Editing a nanobody against a Pedobacter PepSY-like domain

A lone tryptophan lies among tyrosines, glutamines and isoleucines at a site built mostly from beta strands. The site belongs to the target, a beta-lactamase-inhibitor-like PepSY-like domain-containing protein from Pedobacter, and the sequence shown may be just one domain of it.

Target: MKYALTFLLCLFGLFSCAQHFKLNQLESLIGQPVSSVTDSLVQHRWEVRPELSGKQGHQLYKTFSFGNHASEQGKALSWFRIQADNEITNQLYYQVSGAEAYQLILEEIKQTGAEKKDIQEIEAQQISTYYISTDYIFQTIVGNDSYTIMVMPNQ

The binder is a nanobody of 122 residues, with binding loops called CDR1, CDR2 and CDR3.

Starting design: QVQLQESGGGLVQAGGSLRLSCAASGRTSDSPIMGWFRQAPGKEREFVAAVNNVIDKTYNADSVKGRFTISRDNAKNTVSLQMNSLKPEDTAVYYCAAGSDNIYFAGEYNYWGQGTQVTVSS

The predicted pose of the binder on its target:
């Protein structure tokens, strides 16, 4: 049956390829209201994860997943987190599911001319690197099976 | 492995000052973010202040902005919290924490000290 094989490919291959953010898309979310960012992500089939979201005073964080697996606890193909002060997004984390997607966005970061600052091993055997440009600070966090990009304004 | 030891807590009258210190040992280069949290009886642990030493950026909770100043001495591997204009609502156990990728949220910090009591009397 071709439909079962096509369905499986859509769940694993096409989903992953179709959900890669480019760097300028990530940057565009900084400064937007949390509601606007949420609407945009949900419109593109990201699911809000309230159990992985929280608020402390005026600071909040909101977590999203893509390709959430109903039968596996907390397992997703990609994760996204935004942080906000008084409902205005000022930092985000984009956790991609694979090394290829990471290399594409890392090359975009390098093409900004950002100054690479510090390569250090951090807790849980992850490697963190900061890239500092005129308008943004980027951080790459690389673990055994995870790749995360942080974006925040450089102010 | 980072080990954290707080000091400087105590009893002080409202309007007074205290300086907390946190000595860090071990592989401190792996934990560029160090901060302070506090927990009052019956309340959740809350963010107070933090510093990211790689990008030289400090952060303060709104409730302590202008009164508390965090600083880090890299030569001594210490983080200090200067607390001025203390109020009774600042009474809490204060915890030093170290982590790698988040500022505001306690669950994102990997290492914790045992805490030091600060009590502000009327």

Every structure and outcome here is a computer's prediction, and none is a laboratory measurement. Numbering runs sequentially along each chain and follows no antibody scheme. Each candidate is made from the best design so far, the working design, and is compared with it. Edits are always in the binder.

Candidate 1. Ile55Tyr in CDR2 comes with Glu108Asp and Tyr111Lys in CDR3. The starting design has no reliable placement on the target, so the old residues have no known partners. The combination is predicted to bind worse. Its placement is also uncertain, leaving no contacts to explain the result, and the starting design stays.

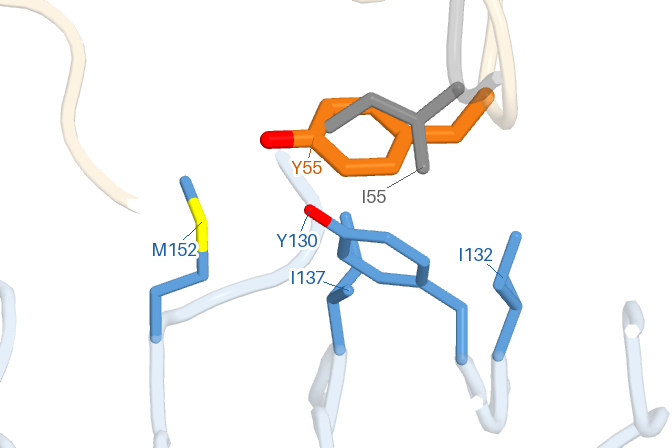
Ile55Tyr with target Tyr130, Ile132, Ile137 and Met152, showing the old side chain in gray, the new one in orange and target residues in blue. Throughout, dashed lines are the polar contacts of just the one model drawn; the discussion ignores those that don't recur across predictions.

Candidate 2. Ser29Arg puts a long, positive side chain in CDR1, while Ile55Ala trims CDR2. Again, neither old residue has a dependable contact. Predicted affinity falls, and the model still cannot settle on a pose. Both candidates so far replace Ile55, which hints that it matters, but neither tests it alone. The edits are dropped.

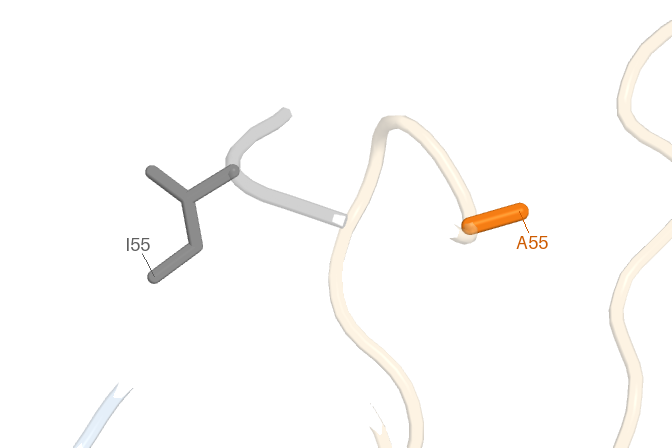
Ile55Ala, with the old binder laid onto the new pose and no target residue close enough to draw.

Candidate 3. Asp101Leu swaps a negative CDR3 side chain, whose partners are unknown, for a hydrophobic one. This edit is expected to help, and a credible pose appears. Leu101 rests against target Ile122 and Ile141, and its backbone hydrogen-bonds to target Tyr93. Burying an aspartate beside isoleucines means stripping water from a charge, so leucine probably suits this surface better. This becomes the working design.

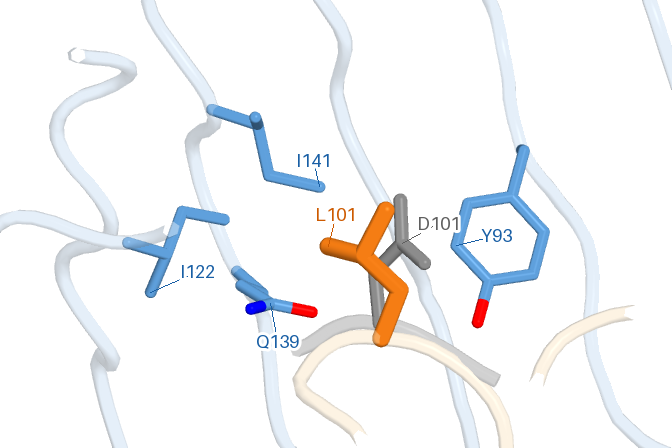
Asp101Leu with target Tyr93, Ile122, Gln139 and Ile141.

Candidate 4. Asp30Tyr and Pro32Asp both alter CDR1, where Asp30 lies against target Ile122 and Pro32 only grazes target Gln120. Predicted affinity rises sharply, and the pose shifts. Tyr30 packs against and hydrogen-bonds to Gln120, and Asp32 does the same with target Tyr130. Elsewhere, binder Lys57, Leu101 and Phe105 gain packing on target Met152, Tyr93 and Gly54, respectively. Binder Ser100 and Leu101 leave Ile122, and binder Asp62 no longer sits near the like charge of target Asp85. The gain may come from the new hydrogen bonds and the reseating together. Both edits are carried forward.

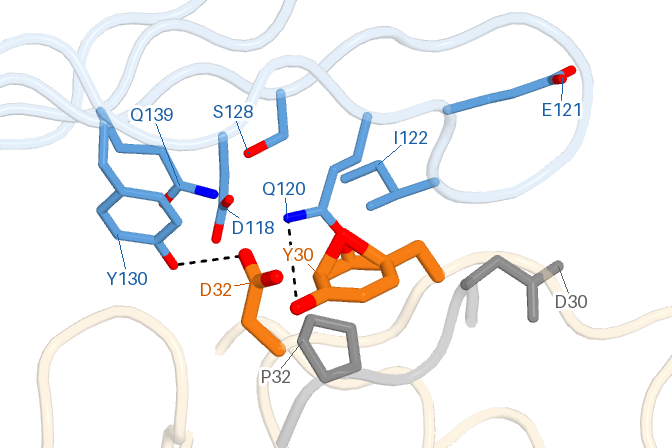
Pro32Asp and Asp30Tyr with target residues including Gln120, Ile122 and Tyr130.

Candidate 5. Val54Ile enlarges a CDR2 residue that touches target Asp118 and Tyr130. Tyr104Phe removes the hydroxyl from a CDR3 ring lying against target Gln59. Predicted affinity holds about steady. Ile54 keeps Tyr130 but loses Asp118, and Phe104 still meets Gln59, suggesting that the hydroxyl is dispensable. The working design is unchanged.

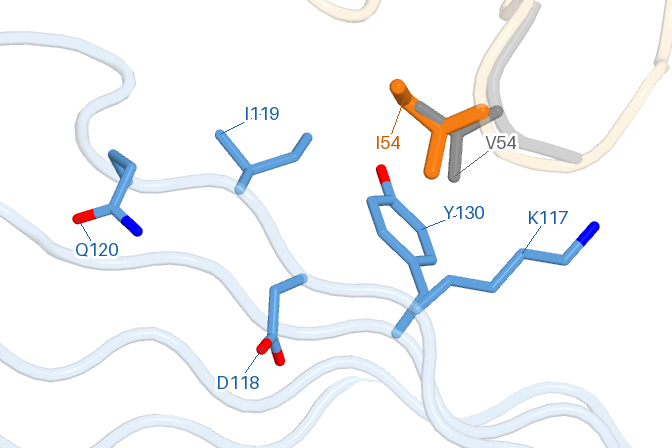
Val54Ile with target Lys117, Asp118, Ile119, Gln120 and Tyr130.

Candidate 6. Tyr30Ile in CDR1 joins Asn102Gly and Asn110Lys in CDR3. Beforehand, Tyr30 packs and hydrogen-bonds at target Gln120, Asn102 rests on target Gln83, and Asn110 brushes target Glu123. Together the edits are expected to hurt. Ile30 scarcely reaches Gln120, Gly102 only skims target Tyr93, and binder Phe105 loses target Gly54. Lys110 does form a salt bridge with Glu123, and binder Val54 gains target Lys117 and Ile119. The losses seem to outweigh these gains, though no single edit can be blamed. None is kept.

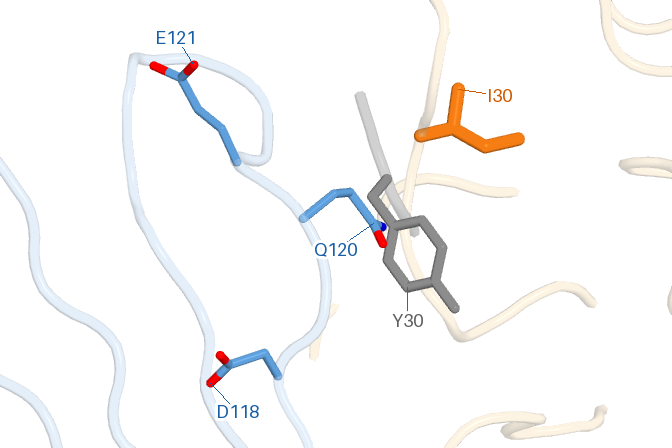
Tyr30Ile with target Asp118, Gln120 and Glu121.

Candidate 7. Phe105His changes a CDR3 ring that spreads across target Gly54, Lys55, Gln56, Gln59, Leu60 and Tyr61. Predicted affinity decreases. His105 retains only Tyr61, to which it also hydrogen-bonds. New hydrogen bonds involving backbone atoms link binder Phe47, Asn60 and Asp62 to target Gln56, Gln59 and His58. These apparently cannot replace the broad packing of the larger, less polar ring, so Phe105 stays.

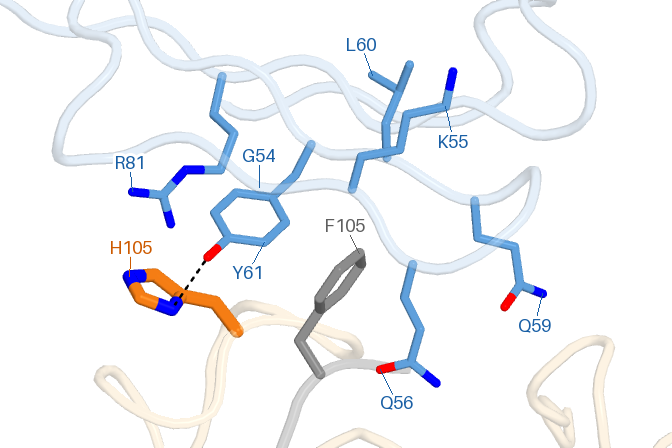
Phe105His with target Gly54, Lys55, Gln56, Gln59, Leu60, Tyr61 and Arg81.

Candidate 8. Asn110Asp adds a negative charge to CDR3 where the asparagine makes glancing contact with target Glu123. The candidate is predicted to bind about as well as the working design. Asp110 has no lasting partner, and binder Tyr30 loses its packing on target Gln120. Position 110 is probably peripheral enough for the charge to remain in water. The edit is not adopted.

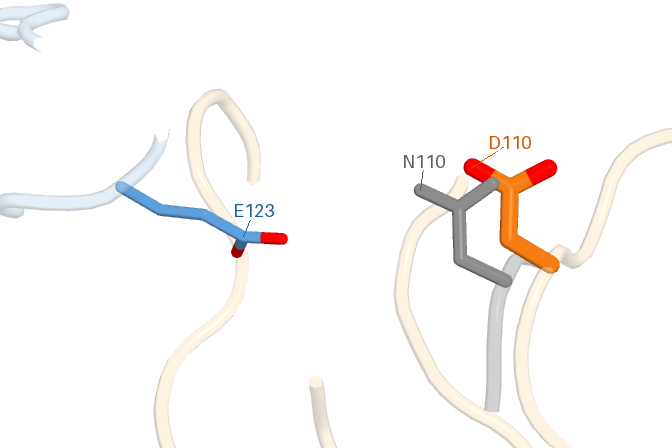
Asn110Asp with target Glu123.

Candidate 9. Tyr30Asp restores the original CDR1 residue in place of the ring that packs and hydrogen-bonds at target Gln120. The reversal is expected to hurt. Asp30 makes only a faint contact with target Glu121, a like charge. This single edit shows that tyrosine contributes to the prediction, plausibly through its reach and its hydrogen bond, which the isoleucine of candidate 6 also lacks. Tyr30 remains.

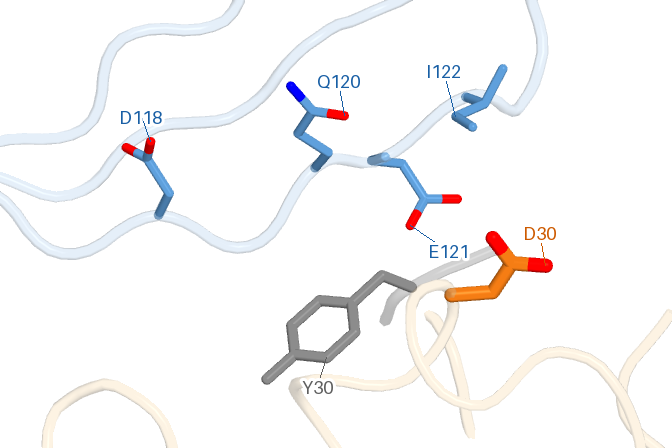
Tyr30Asp with target Asp118, Gln120, Glu121 and Ile122.

Candidate 10. Glu108Tyr replaces a CDR3 glutamate that forms a salt bridge with target Arg81. Predicted affinity falls steeply. Tyr108 packs against target Tyr61 and Arg81 and even hydrogen-bonds to the arginine, while binder Tyr30 shifts its packing from target Gln120 to Ile122. A neutral ring, however well placed, seems a poor substitute for a negative charge beside Arg81. The working design keeps Glu108.

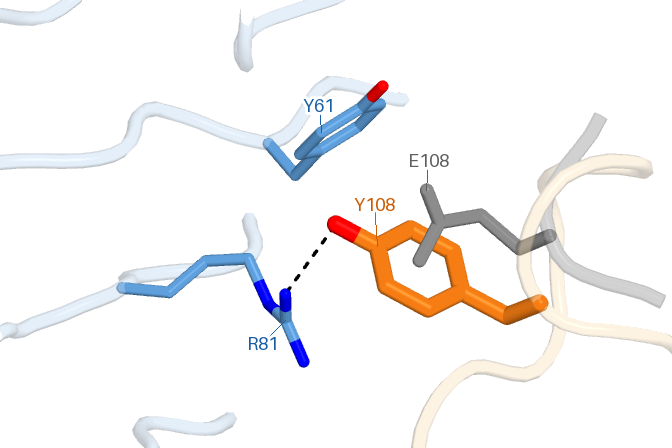
Glu108Tyr with target Tyr61 and Arg81.

Candidate 11. Thr28Ser in CDR1, Asn53Trp in CDR2 and Tyr111Phe in CDR3 all replace residues with no persistent target contact. This candidate is predicted to bind better. Ser28 just reaches target Glu121, Trp53 and Phe111 find no steady partner, and binder Tyr30 loses its packing on target Gln120. The contacts do not explain the gain, and an effect on loop shape is only a guess. All three edits enter the working design.

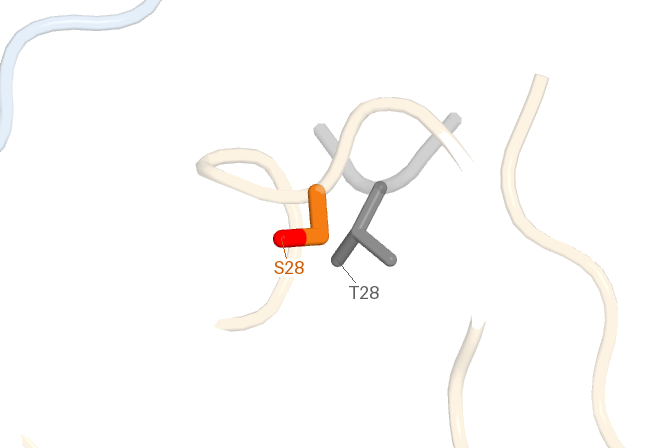
Thr28Ser, with no target residue close enough to draw.

Candidate 12. Asn52Thr alters a CDR2 residue that hydrogen-bonds to target Tyr130, and Tyr104Phe again changes the ring against target Gln59. A large decrease in predicted affinity follows. Thr52 holds no steady contact, Phe104 keeps Gln59, and binder Glu108 loses its packing on target Tyr61. Since Tyr104Phe is tolerated in candidate 5, the lost hydrogen bond is the likelier cause. Both edits are discarded.

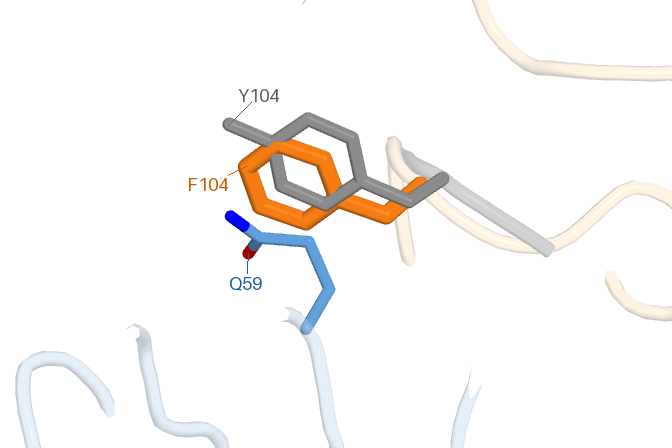
Tyr104Phe with target Gln59.

Candidate 13. Ser29Val in CDR1 is paired with Phe111Tyr, a return to the original CDR3 residue. Neither old side chain touches the target consistently. The pair is expected to make little difference. Val29 stays clear of the target, and Tyr111 only brushes target Glu123. This suggests that Phe111 is not the main source of the gain in candidate 11. The working design stands.

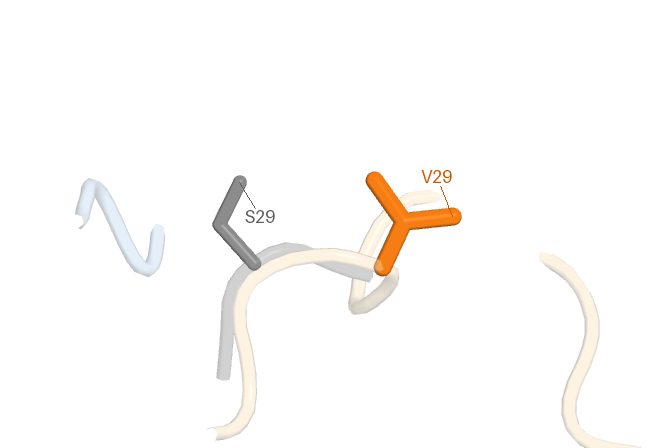
Ser29Val, with the old binder laid onto the new pose and no target residue near enough to draw.

Candidate 14. Ser31Thr adds a methyl group to a CDR1 residue with no stable target partner. Predicted affinity is essentially unchanged. Thr31 lightly touches target Gln120, and binder Glu108 loses its packing on target Tyr61, so neither contact appears to count for much. Ser31 is retained.

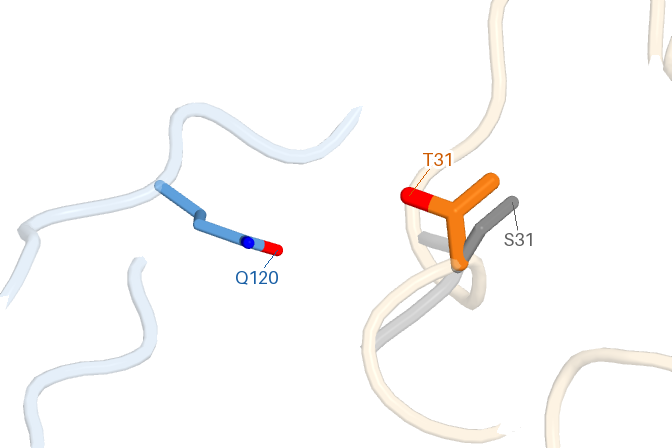
Ser31Thr with target Gln120.

Candidate 15. Ser29Val and Ser31Thr in CDR1 accompany Asn52Leu in CDR2. The serines have no regular contacts, whereas Asn52 hydrogen-bonds to target Tyr130. The result is predicted to bind far worse. Val29 and Thr31 make no steady contact, Leu52 trades the hydrogen bond for packing on target Met152, and binder Asn102 loses target Gln83. Both CDR1 edits are tolerated in earlier candidates, so suspicion again falls on position 52. Neither threonine nor leucine reproduces the asparagine's bond to Tyr130. The edits are dropped.

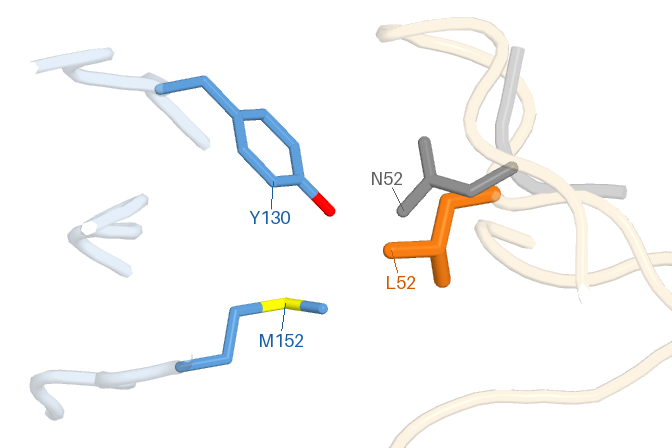
Asn52Leu with target Tyr130 and Met152.

The best design overall is candidate 11, which carries Thr28Ser, Asp30Tyr, Pro32Asp, Asn53Trp, Asp101Leu and Tyr111Phe. It is predicted to bind far better than the starting design, with moderate confidence in its modelled interface.

Final design: QVQLQESGGGLVQAGGSLRLSCAASGRSSYSDIMGWFRQAPGKEREFVAAVNWVIDKTYNADSVKGRFTISRDNAKNTVSLQMNSLKPEDTAVYYCAAGSLNIYFAGEYNFWGQGTQVTVSS

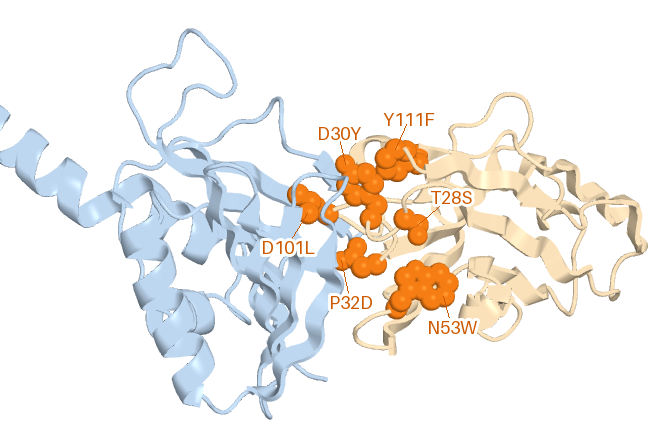
The final complex, with the target in pale blue, the binder in pale orange and side chains that differ from the start as orange spheres.

The predictions favor a binder that surrounds target Tyr130 with both polar and hydrophobic groups. Binder Asp32 and Asn52 hydrogen-bond to it, while Val54 and Ile55 pack against it. Ile55 also reaches target Ile137 and Met152, with binder Lys57 resting on the methionine. Tyrosine is preferred over aspartate at binder position 30, although its contact with target Gln120 is not a firm feature of the final model.

In CDR3, the predictions favor hydrophobic Leu101 against target Tyr93, the broad nonpolar ring of Phe105 over the target stretch from Gly54 to Tyr61, and negative Glu108 opposite target Arg81. Binder Asn102 rests on target Gln83, and either tyrosine or phenylalanine at 104 can lie against target Gln59. Binder positions 29, 31, 110 and 111 appear tolerant of modest changes. The changes to avoid are aspartate at 101, histidine at 105, and any trade of the salt bridge at 108 or the hydrogen bond at 52 for extra packing.